# Reading an Antibody Interface on a Bacterial Formyl Transferase

A tryptophan on a helix gives this site its character: a broad aromatic surface that both chains of the starting antibody touch. The target is a bacterial formyl transferase, and the sequence may cover only one of its domains. The binder is an antibody Fv, with heavy chain HC and light chain LC, numbered sequentially along each chain. Structures and outcomes alike are computed: every effect is a structure prediction model's estimate of the interface, and no experiment has confirmed any of them.

Target sequence: MTDWQQPSDGRLNVFVHELDKADETPIIKATAEVLDRHGCVVVDDESAADVAVAPLLTRKLPSQRLYAPALGTLIFHPSLLPRHRGPDAIRWAYRLKEPYTGATWFWADEKFDAGDICEMEVLDIRDGERPREFYERAVLPSAIRMLGWILTDLANGVVRRRPQNEEAATYESAIPRST

Starting design, the first template: VH: EVQLVESGGGLIQPGGSLRLSCAASGLPFELLHLSWVRQAPGKGLEWVSVIRFLDYKNYADSVKGRFTISRDNSKNTLYLQMNSLRAEDTAVYYCARLPGDLNSWGQGTLVTVSS VL: DIQMTQSPSSLSASVGDRVTITCQASQDIFKFVNWYQQKPGKAPKLLIYDSSYLQTGVPSRFSGSGSGTDFTFTISSLQPEDIATYYCQQTFDPHWTFGQGTRLEIK

Modelled complex:
């Protein structure tokens, strides 16, 4: 089955995608901070990692990279997957006037935003709240809170995976900009 | 909004068993993180247990091995099975949506463990 | 397990006073602290989440701050209806530990 063994000292080796962009990308910076607070070892080689994390991935990765870490790669998506797969998930929840949405950490596979779910949190959208305010208030803190819980789970040998329900999936294309 | 209503409290002798229920409405129940929190008379809040997404469960050390949290998504109901009850388990038991910026609590149900 | 140590255990103050309650975590928990108000015979009510965010409908005289291990809850001008017990809670790990509480009374 899997060859992975939980670390005897509780210290996970973690690869962080796009860590070089932490200074300009708050969620990546906060990811590095929470890893440090959990005593994780940040590695520079995916194949040496227990897990890779991608809090904000800007490009598709080849399958070989996705599976190079022992457990695979966790990707953050700001929706209740399988709802709102694809770009602009927060803006789509607003455009459709949804009273709540959520945030998901999922295990990457070859399909966009379709891999097994690891952790999920329902997030309410408040009256009069703009998308950026919602992101800063709820989405970013949820991503980091959930990552911390996942790290605690992994340190205790608990790996959670649930296939997404494909019948409930939605995909929306990027929202066009004005010309 | 989530509404939570506890039931199943009562008087029980030490060593007995009791099951608490919490009926929920308002949000997609299966996606919620739901907790039991108790408060002994005149004392502070004590977190007891959580059931998380994918039904992963955590317990306070004081109840581990004696209490079991569970839920039935078809009935939108959270449960706490309490076995081997002790006098120190006497408390009002709340179910609550914890954690996050949404936070709903039930009204509580009293459990008294006394001979 | 993460311990949350609240100070003081009880406090008397006059209407209009500034009230400060502190909570210390046994480890760095980033900003993941909630603050609750509980009035006698009632369930707790969330006031502040993630250290500093006011819950909807909570008066602006309530505030919170802190990061790491030291967190502060403040009532800028105490009102009679603020008589309650106040609790901090960590949400950093999935054990949701509460502080022991601070009972607030009016002189």
């Amino acid at each position: 089955m899997t060859d992975w063994q939980q670390p005897s000292d509780g210290r996970l080796n973690v690869f962080v995608h796009e860590l070089d962009k932490a200074d300009e990308t708050p969620i990546i910076k906060a990811t590095a901070e929470v890893l440090d607070r959990h005593g994780c070892v940040v590695v520079d080689d995916e194949s040496a990692a227990d897990v890779a994390v991608a809090p904000l991935l800007t490009r598709k990765l080849p399958s070989q990279r996705l599976y190079a870490p022992a457990l695979g790669t966790l990707i953050f998506h700001p929706s209740l997957l399988p709802r709102h797969r694809g770009p602009d998930a927060i803006r789509w929840a607003y455009r459709l006037k949804e009273p709540y949405t959520g945030a998901t950490w999922f295990w990457a596979d070859e399909k966009f935003d379709a891999g097994d779910i690891c952790e999920m949190e329902v997030l309410d959208i408040r009256d009069g709240e703009r998308p950026r305010e919602f992101y800063e208030r709820a989405v970013l803190p949820s991503a980091i809170r959930m990552l911390g819980w996942i790290l605690t789970d992994l340190a205790n040998g608990v790996v959670r995976r649930r296939p997404q329900n494909e019948e409930a999936a939605t995909y929306e294309s990027a929202i066009p900009r004005s010309t | 909004e989530v509404q939570l209503v506890e039931s199943g409290g009562g008087l029980i002798q030490p060593g007995g068993s009791l099951r608490l229920s919490c009926a929920a409405s308002g949000l997609p129940f299966e996606l919620l993180h739901l907790s039991w929190v108790r408060q002994a008379p005149g004392k502070g809040l004590e977190w007891v247990s959580v059931i998380r997404f994918l039904d992963y469960k955590n317990y306070a050390d004081s109840v581990k091995g004696r209490f079991t949290i569970s839920r039935d998504n078809s009935k939108n109901t959270l449960y706490l099975q309490m076995n081997s009850l002790r006098a120190e388990d006497t408390a009002v038991y709340y179910c609550a949506r914890l954690p996050g910026d949404l936070n709903s609590w039930g009204q509580g149900t009293l459990v008294t463990v006394s001979s | 397990d993460i311990q949350m140590t609240q100070s003081p255990s009880s406090l008397s103050a006059s209407v209009g006073d500034r009230v400060t309650i502190t909570c210390q975590a046994s480890q760095d928990i980033f900003k993941f602290v909630n603050w609750y108000q509980q009035k006698p015979g009632k369930a707790p009510k969330l006031l502040i989440y993630d250290s500093s965010y006011l819950q909807t409908g909570v008066p602006s005289r309530f505030s919170g701050s802190g990061s790491g291990t030291d967190f502060t809850f403040t009532i800028s001008s105490l009102q009679p209806e603020d008589i309650a017990t106040y609790y901090c809670q960590q949400t950093f790990d999935p054990h949701w530990t509460f502080g022991q509480g601070t009972r607030l009374e009016i002189k």

The tryptophan is target Trp149. Around it lie a strand, Cys118 to Asp124, rich in acidic and hydrophobic residues; a helix carrying Val34 and Arg37; and loops with Arg126, Arg160 and Arg162. In the starting model, HC covers the strand and the Arg160 loop, while LC sits over the helices. Each candidate below is compared with the current template.

## LC D93S

What happens when Asp93 in CDR-L3, which makes only slight contact with target Trp149 and Thr152, becomes a small, neutral serine?

Result: predicted binding is essentially unchanged, and the template stays. Ser93 forms a hydrogen bond to Thr152, and neighboring LC Phe92 and Pro94 pick up contacts with Val34 and Trp149. One likely reason for the flat outcome is that the original side chain contributes little to begin with.

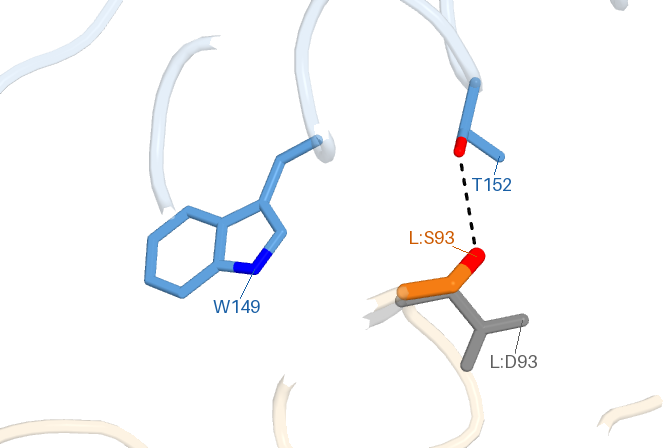
Close-up of LC D93S with target Trp149 and Thr152; the old side chain is gray, the new one orange and the target residues blue. Dashes in these pictures mark polar contacts in a single prediction; the text follows the consensus of the predictions, so the two can differ.

## HC H33P

His33 in CDR-H1 hydrogen-bonds to the backbone of target Met120 and touches Glu121 and Trp149. Can proline, which has no polar side chain, stand in?

Result: the candidate scores level with the template, which is kept. Pro33 holds no lasting contact with the target. HC Phe53 and Leu102 gain contacts with Cys118 and Val122, and LC Tyr49 gains a hydrogen bond to Arg137; these may offset the loss.

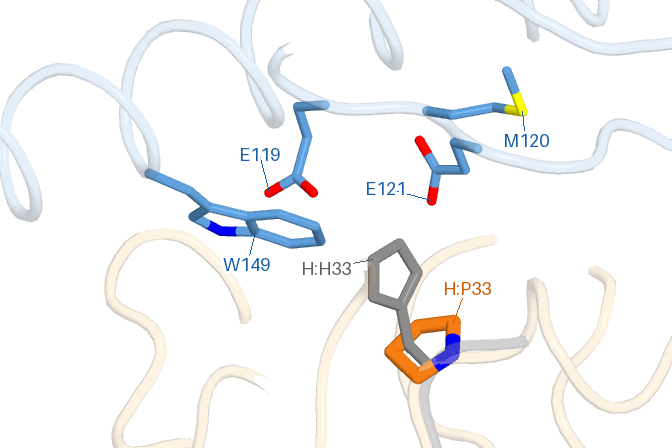
Close-up of HC H33P with target Glu119, Met120, Glu121 and Trp149.

## HC F53M + HC D101P

Phe53 in CDR-H2 lies against Ile117, Glu119, Met120 and Arg162, while Asp101 in CDR-H3 forms salt bridges with Arg126 and Arg137. What if they become methionine and proline together?

Result: predicted binding barely moves, so neither change is carried forward. Met53 keeps Ile117, Met120 and the backbone hydrogen bond to Arg160, but Pro101 has no charge to pair with the arginines. HC Leu102 gains Val122 and Leu123, perhaps making up some of the difference.

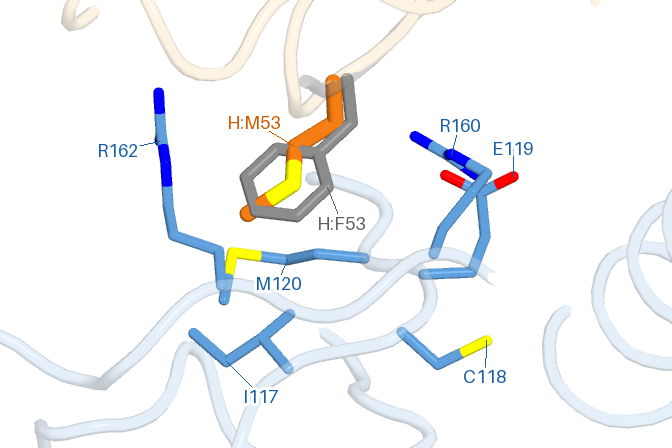
Close-up of HC F53M with target Ile117, Cys118, Glu119, Met120, Arg160 and Arg162.

## LC F30V + LC Q55L

Phe30 in CDR-L1 rests on target Arg37 and Ile144, and Gln55 in CDR-L2 hydrogen-bonds to Arg126. How does the interface respond to valine and leucine here?

Result: no real difference is predicted, and the template remains. The smaller Val30 still touches Arg37 but gives up Ile144. Leu55 cannot hydrogen-bond through its side chain and only grazes Arg126. A new hydrogen bond from LC Tyr49 to Arg137 may compensate.

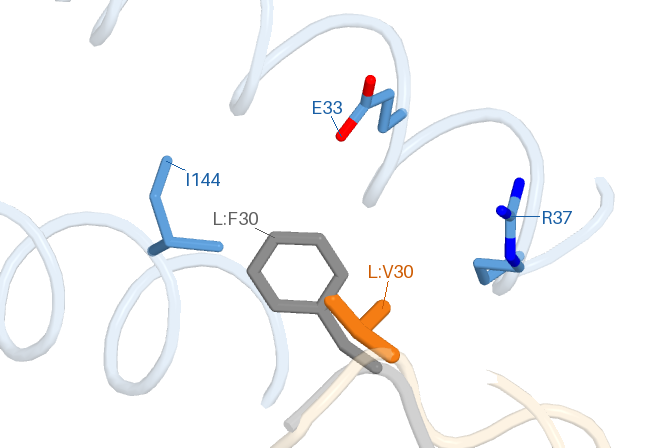
Close-up of LC F30V with target Glu33, Arg37 and Ile144.

## HC R52L + HC L54Y

Arg52 in CDR-H2 makes salt bridges with target Glu119 and Asp153, though it also sits near the like-charged Arg160. Leu54, in the same loop, touches Arg162. What follows from leucine at 52 and tyrosine at 54?

Result: predicted binding is greatly reduced, and both changes are dropped. Leu52 only skims Glu119 and Trp149, while Tyr54 still contacts Arg162. HC Tyr56 gains a hydrogen bond to Asp153. Losing a positive charge opposite two acids is a plausible cause, but the pair is never split, so the blame cannot be assigned with certainty.

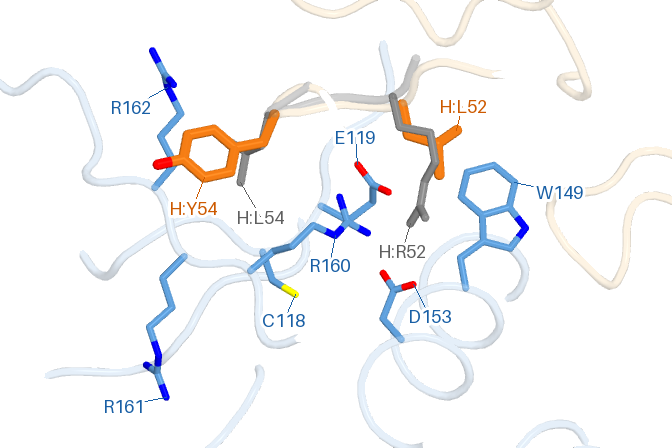
Close-up of HC R52L and HC L54Y with target Cys118, Glu119, Trp149, Asp153, Arg160, Arg161 and Arg162.

## LC F32V + LC L54Y

Phe32 in CDR-L1 contacts target Ile144 and Arg145; Leu54 in CDR-L2 lies at the edge, near Arg126. Does trimming the first to valine and enlarging the second to tyrosine alter the balance?

Result: predicted binding holds steady, and the template is retained. Val32 loses Ile144 but keeps Arg145, and Tyr54 gains no firmer hold on Arg126. LC Phe30 and Pro94 add contacts with Val34 and Trp149, which may cover for the smaller side chain.

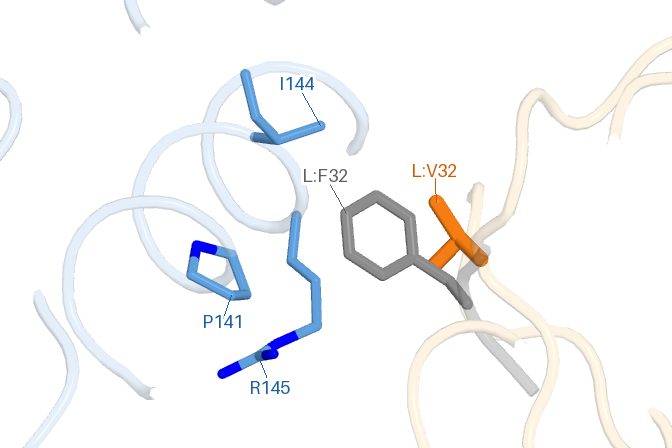
Close-up of LC F32V with target Pro141, Ile144 and Arg145.

## HC L102R + LC D28P

Leu102 in CDR-H3 sits against target Asp124, and Asp28 in CDR-L1 pairs with Arg37. What if the first becomes a positive arginine and the second an uncharged proline?

Result: the prediction is much the same as before, so the template does not change. Arg102 gains a salt bridge with Asp124, whereas Pro28 touches Arg37 without pairing with it. One salt bridge gained for one lost could explain the balance, though the two effects are not separated.

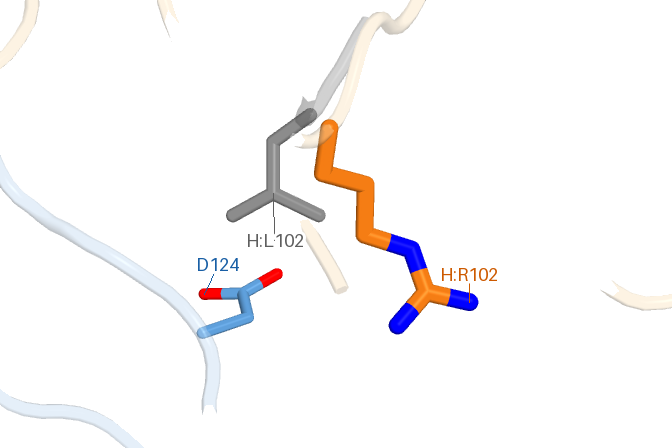
Close-up of HC L102R with target Asp124.

## LC F30L

Position 30 in CDR-L1 comes up again, this time alone. What does leucine do where Phe30 contacts target Arg37 and Ile144?

Result: predicted binding is improved, and the candidate becomes the new template. Leu30 keeps Arg37 and exchanges Ile144 for Val34. A flexible aliphatic side chain probably suits Val34; the shorter valine tried earlier shows no such contact.

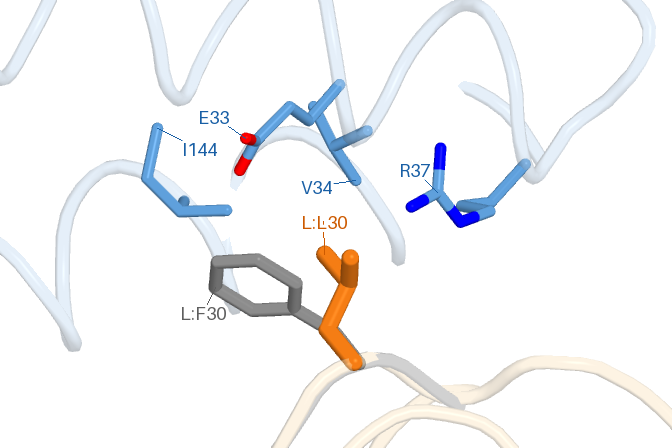
Close-up of LC F30L with target Glu33, Val34, Arg37 and Ile144.

## HC F53R + LC Y53T

With LC Leu30 in place, HC Phe53 touches target Ile117, Glu119 and Met120, and LC Tyr53 in CDR-L2 touches Arg137. Can arginine and threonine replace these two aromatics?

Result: predicted binding stays where it was, and neither change is adopted. Arg53 keeps Met120 and the backbone hydrogen bond to Arg160, while Thr53 still contacts Arg137. HC Leu54 gains Ile117, perhaps filling in for the lost phenyl ring.

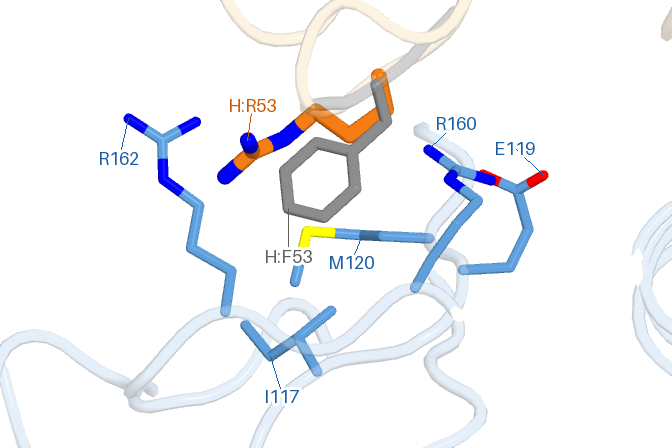
Close-up of HC F53R with target Ile117, Glu119, Met120, Arg160 and Arg162.

## HC L54D + HC P99N

Leu54 in CDR-H2 contacts target Arg162, and Pro99 in CDR-H3 contacts Trp149. What do an acid at 54 and a polar amide at 99 bring?

Result: the model predicts improved binding, and both changes enter the template. Asp54 keeps Arg162 and adds a salt bridge with Arg160; Asn99 keeps Trp149 and adds a hydrogen bond to Glu121. HC His33 also gains a hydrogen bond to Glu119 but loses Trp149. A negative charge beside two arginines is a sensible explanation, yet the share owed to each change remains unknown.

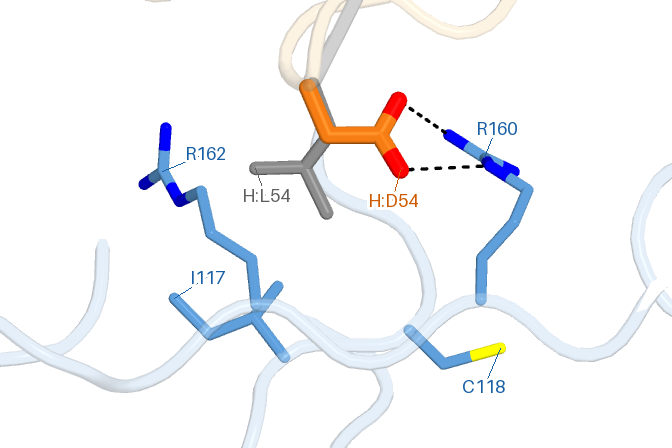
Close-up of HC L54D with target Ile117, Cys118, Arg160 and Arg162.

## HC P28I + LC L30D

Pro28 in CDR-H1 touches target Tyr100, and LC Leu30 touches Val34 and Arg37. What if they become isoleucine and aspartate?

Result: predicted binding is about equal, and the template stands. Ile28 has no lasting target contact. Asp30 forms a salt bridge with Arg37 but gives up Val34, and hydrogen bonds from HC Gly100 and LC Thr56 disappear. The new charge pair may simply be paying for these losses.

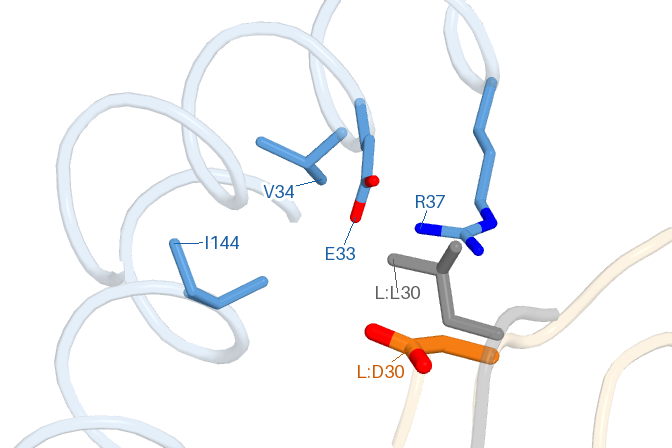
Close-up of LC L30D with target Glu33, Val34, Arg37 and Ile144.

## LC Y53S

Tyr53 in CDR-L2 lies against target Arg137. Does the interface notice if only a small serine remains?

Result: hardly any effect is predicted, and Tyr53 is kept. Ser53 is too small to maintain the contact, and hydrogen bonds from HC His33 to Glu119 and from the HC Gly100 backbone to Glu121 also vanish. The contacts do not clearly explain why the prediction holds.

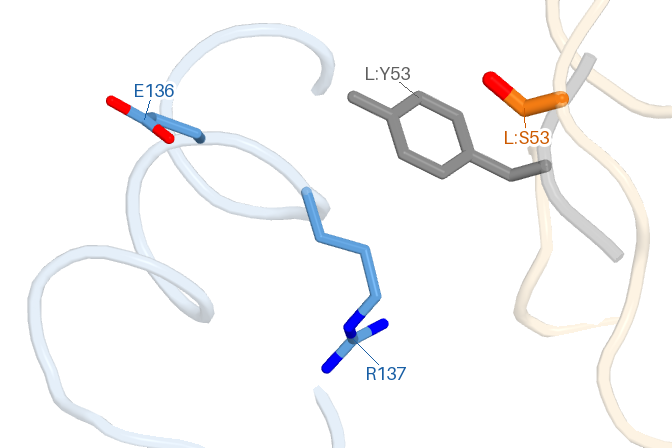
Close-up of LC Y53S with target Glu136 and Arg137.

## HC L102N

In the current template, Leu102 in CDR-H3 contacts target Val122, Leu123 and Asp124. Can a polar asparagine serve at this strand?

Result: predicted binding is unchanged within the model's resolution, so leucine remains. Asn102 trades the hydrophobic contacts for a hydrogen bond to the backbone of Val122. That exchange may account for the tie, even though HC Gly100, LC Phe32 and LC Tyr53 each lose a contact.

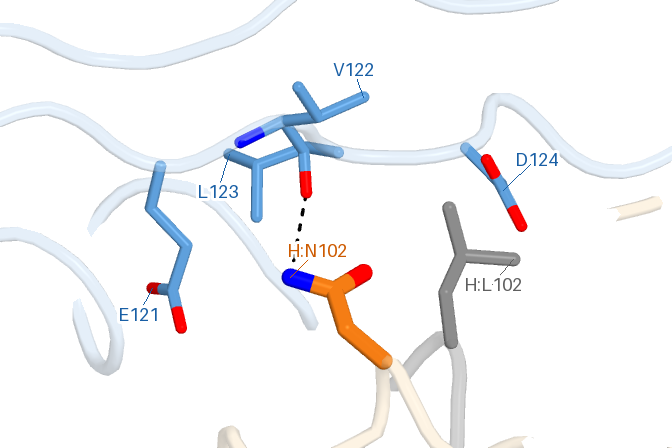
Close-up of HC L102N with target Glu121, Val122, Leu123 and Asp124.

## HC G100S

Gly100 in CDR-H3 has no side chain; its backbone hydrogen-bonds to target Glu121. What does adding a hydroxyl group do?

Result: the candidate and the template come out nearly even, and glycine stays. Ser100 hydrogen-bonds to Arg145 while the backbone bond to Glu121 is lost. One polar contact replacing another is a reasonable reading.

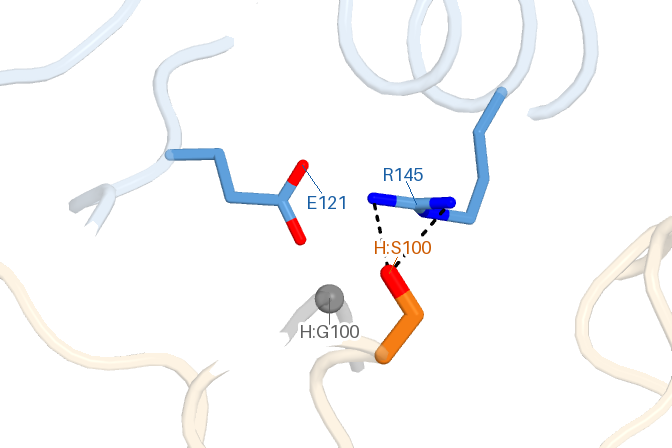
Close-up of HC G100S with target Glu121 and Arg145.

## LC L30K

Leu30 touches target Val34 and Arg37, with Glu33 nearby. What if this position carries a positive lysine?

Result: predicted binding is reduced, and Leu30 is kept. Lys30 forms a salt bridge with Glu33 and reaches Ile144, but it sits near Arg37, loses Val34, and LC Phe92 lets go of Arg37. Repulsion between like charges probably outweighs the new pairing.

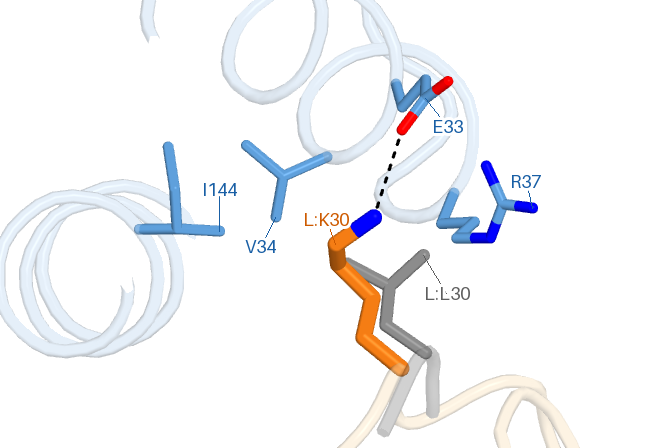
Close-up of LC L30K with target Glu33, Val34, Arg37 and Ile144.

## HC H33M

His33 now hydrogen-bonds to target Glu119 and to the backbone of Met120. Can methionine, larger in hydrophobic character but unable to make those bonds, replace it?

Result: predicted binding remains flat, and the template keeps histidine. Met33 contacts Trp149 instead, while LC Pro94 loses Thr152. Hydrophobic contact with the tryptophan may stand in for the lost hydrogen bonds.

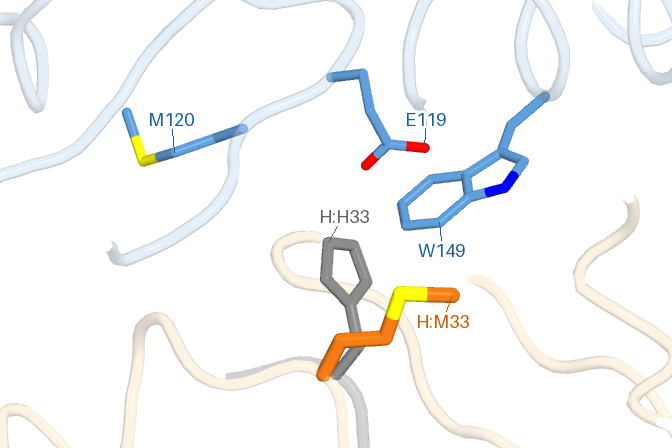
Close-up of HC H33M with target Glu119, Met120 and Trp149.

## The best design and what this target wants

The overall best is the template carrying LC F30L, HC L54D and HC P99N, predicted to bind better than the starting design.

Final design: VH: EVQLVESGGGLIQPGGSLRLSCAASGLPFELLHLSWVRQAPGKGLEWVSVIRFDDYKNYADSVKGRFTISRDNSKNTLYLQMNSLRAEDTAVYYCARLNGDLNSWGQGTLVTVSS VL: DIQMTQSPSSLSASVGDRVTITCQASQDILKFVNWYQQKPGKAPKLLIYDSSYLQTGVPSRFSGSGSGTDFTFTISSLQPEDIATYYCQQTFDPHWTFGQGTRLEIK

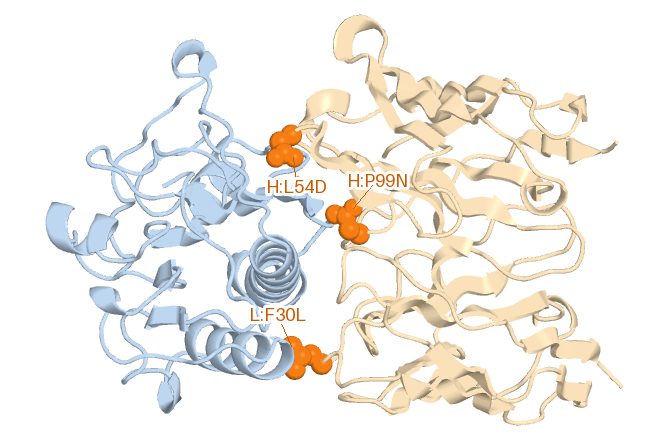
The whole final complex, with the target pale blue, the binder pale orange, and the side chains that differ from the start shown as orange spheres.

The predictions favor matching charge to charge along CDR-H2. HC Arg52 faces Glu119 and Asp153, and keeping it positive looks prudent, although its only replacement came with a second change. HC position 54 faces Arg160 and Arg162, where an acid appears welcome; that gain arrived together with Asn99, a polar residue that reaches Glu121 while still touching Trp149.

At LC position 30, beside Val34 and Arg37, the predictions favor leucine. Valine and aspartate, each tested with a partner, bring no gain, and lysine is the one to avoid.

Elsewhere the site looks forgiving. HC position 33 accepts histidine, proline or methionine, and HC 102 accepts leucine, asparagine or, in a paired test, arginine. HC 53 and LC 53 also tolerate replacement, so their aromatic rings seem useful rather than essential. The broader lesson is that a new contact promises little by itself: what counts is what the rest of the interface gives up for it.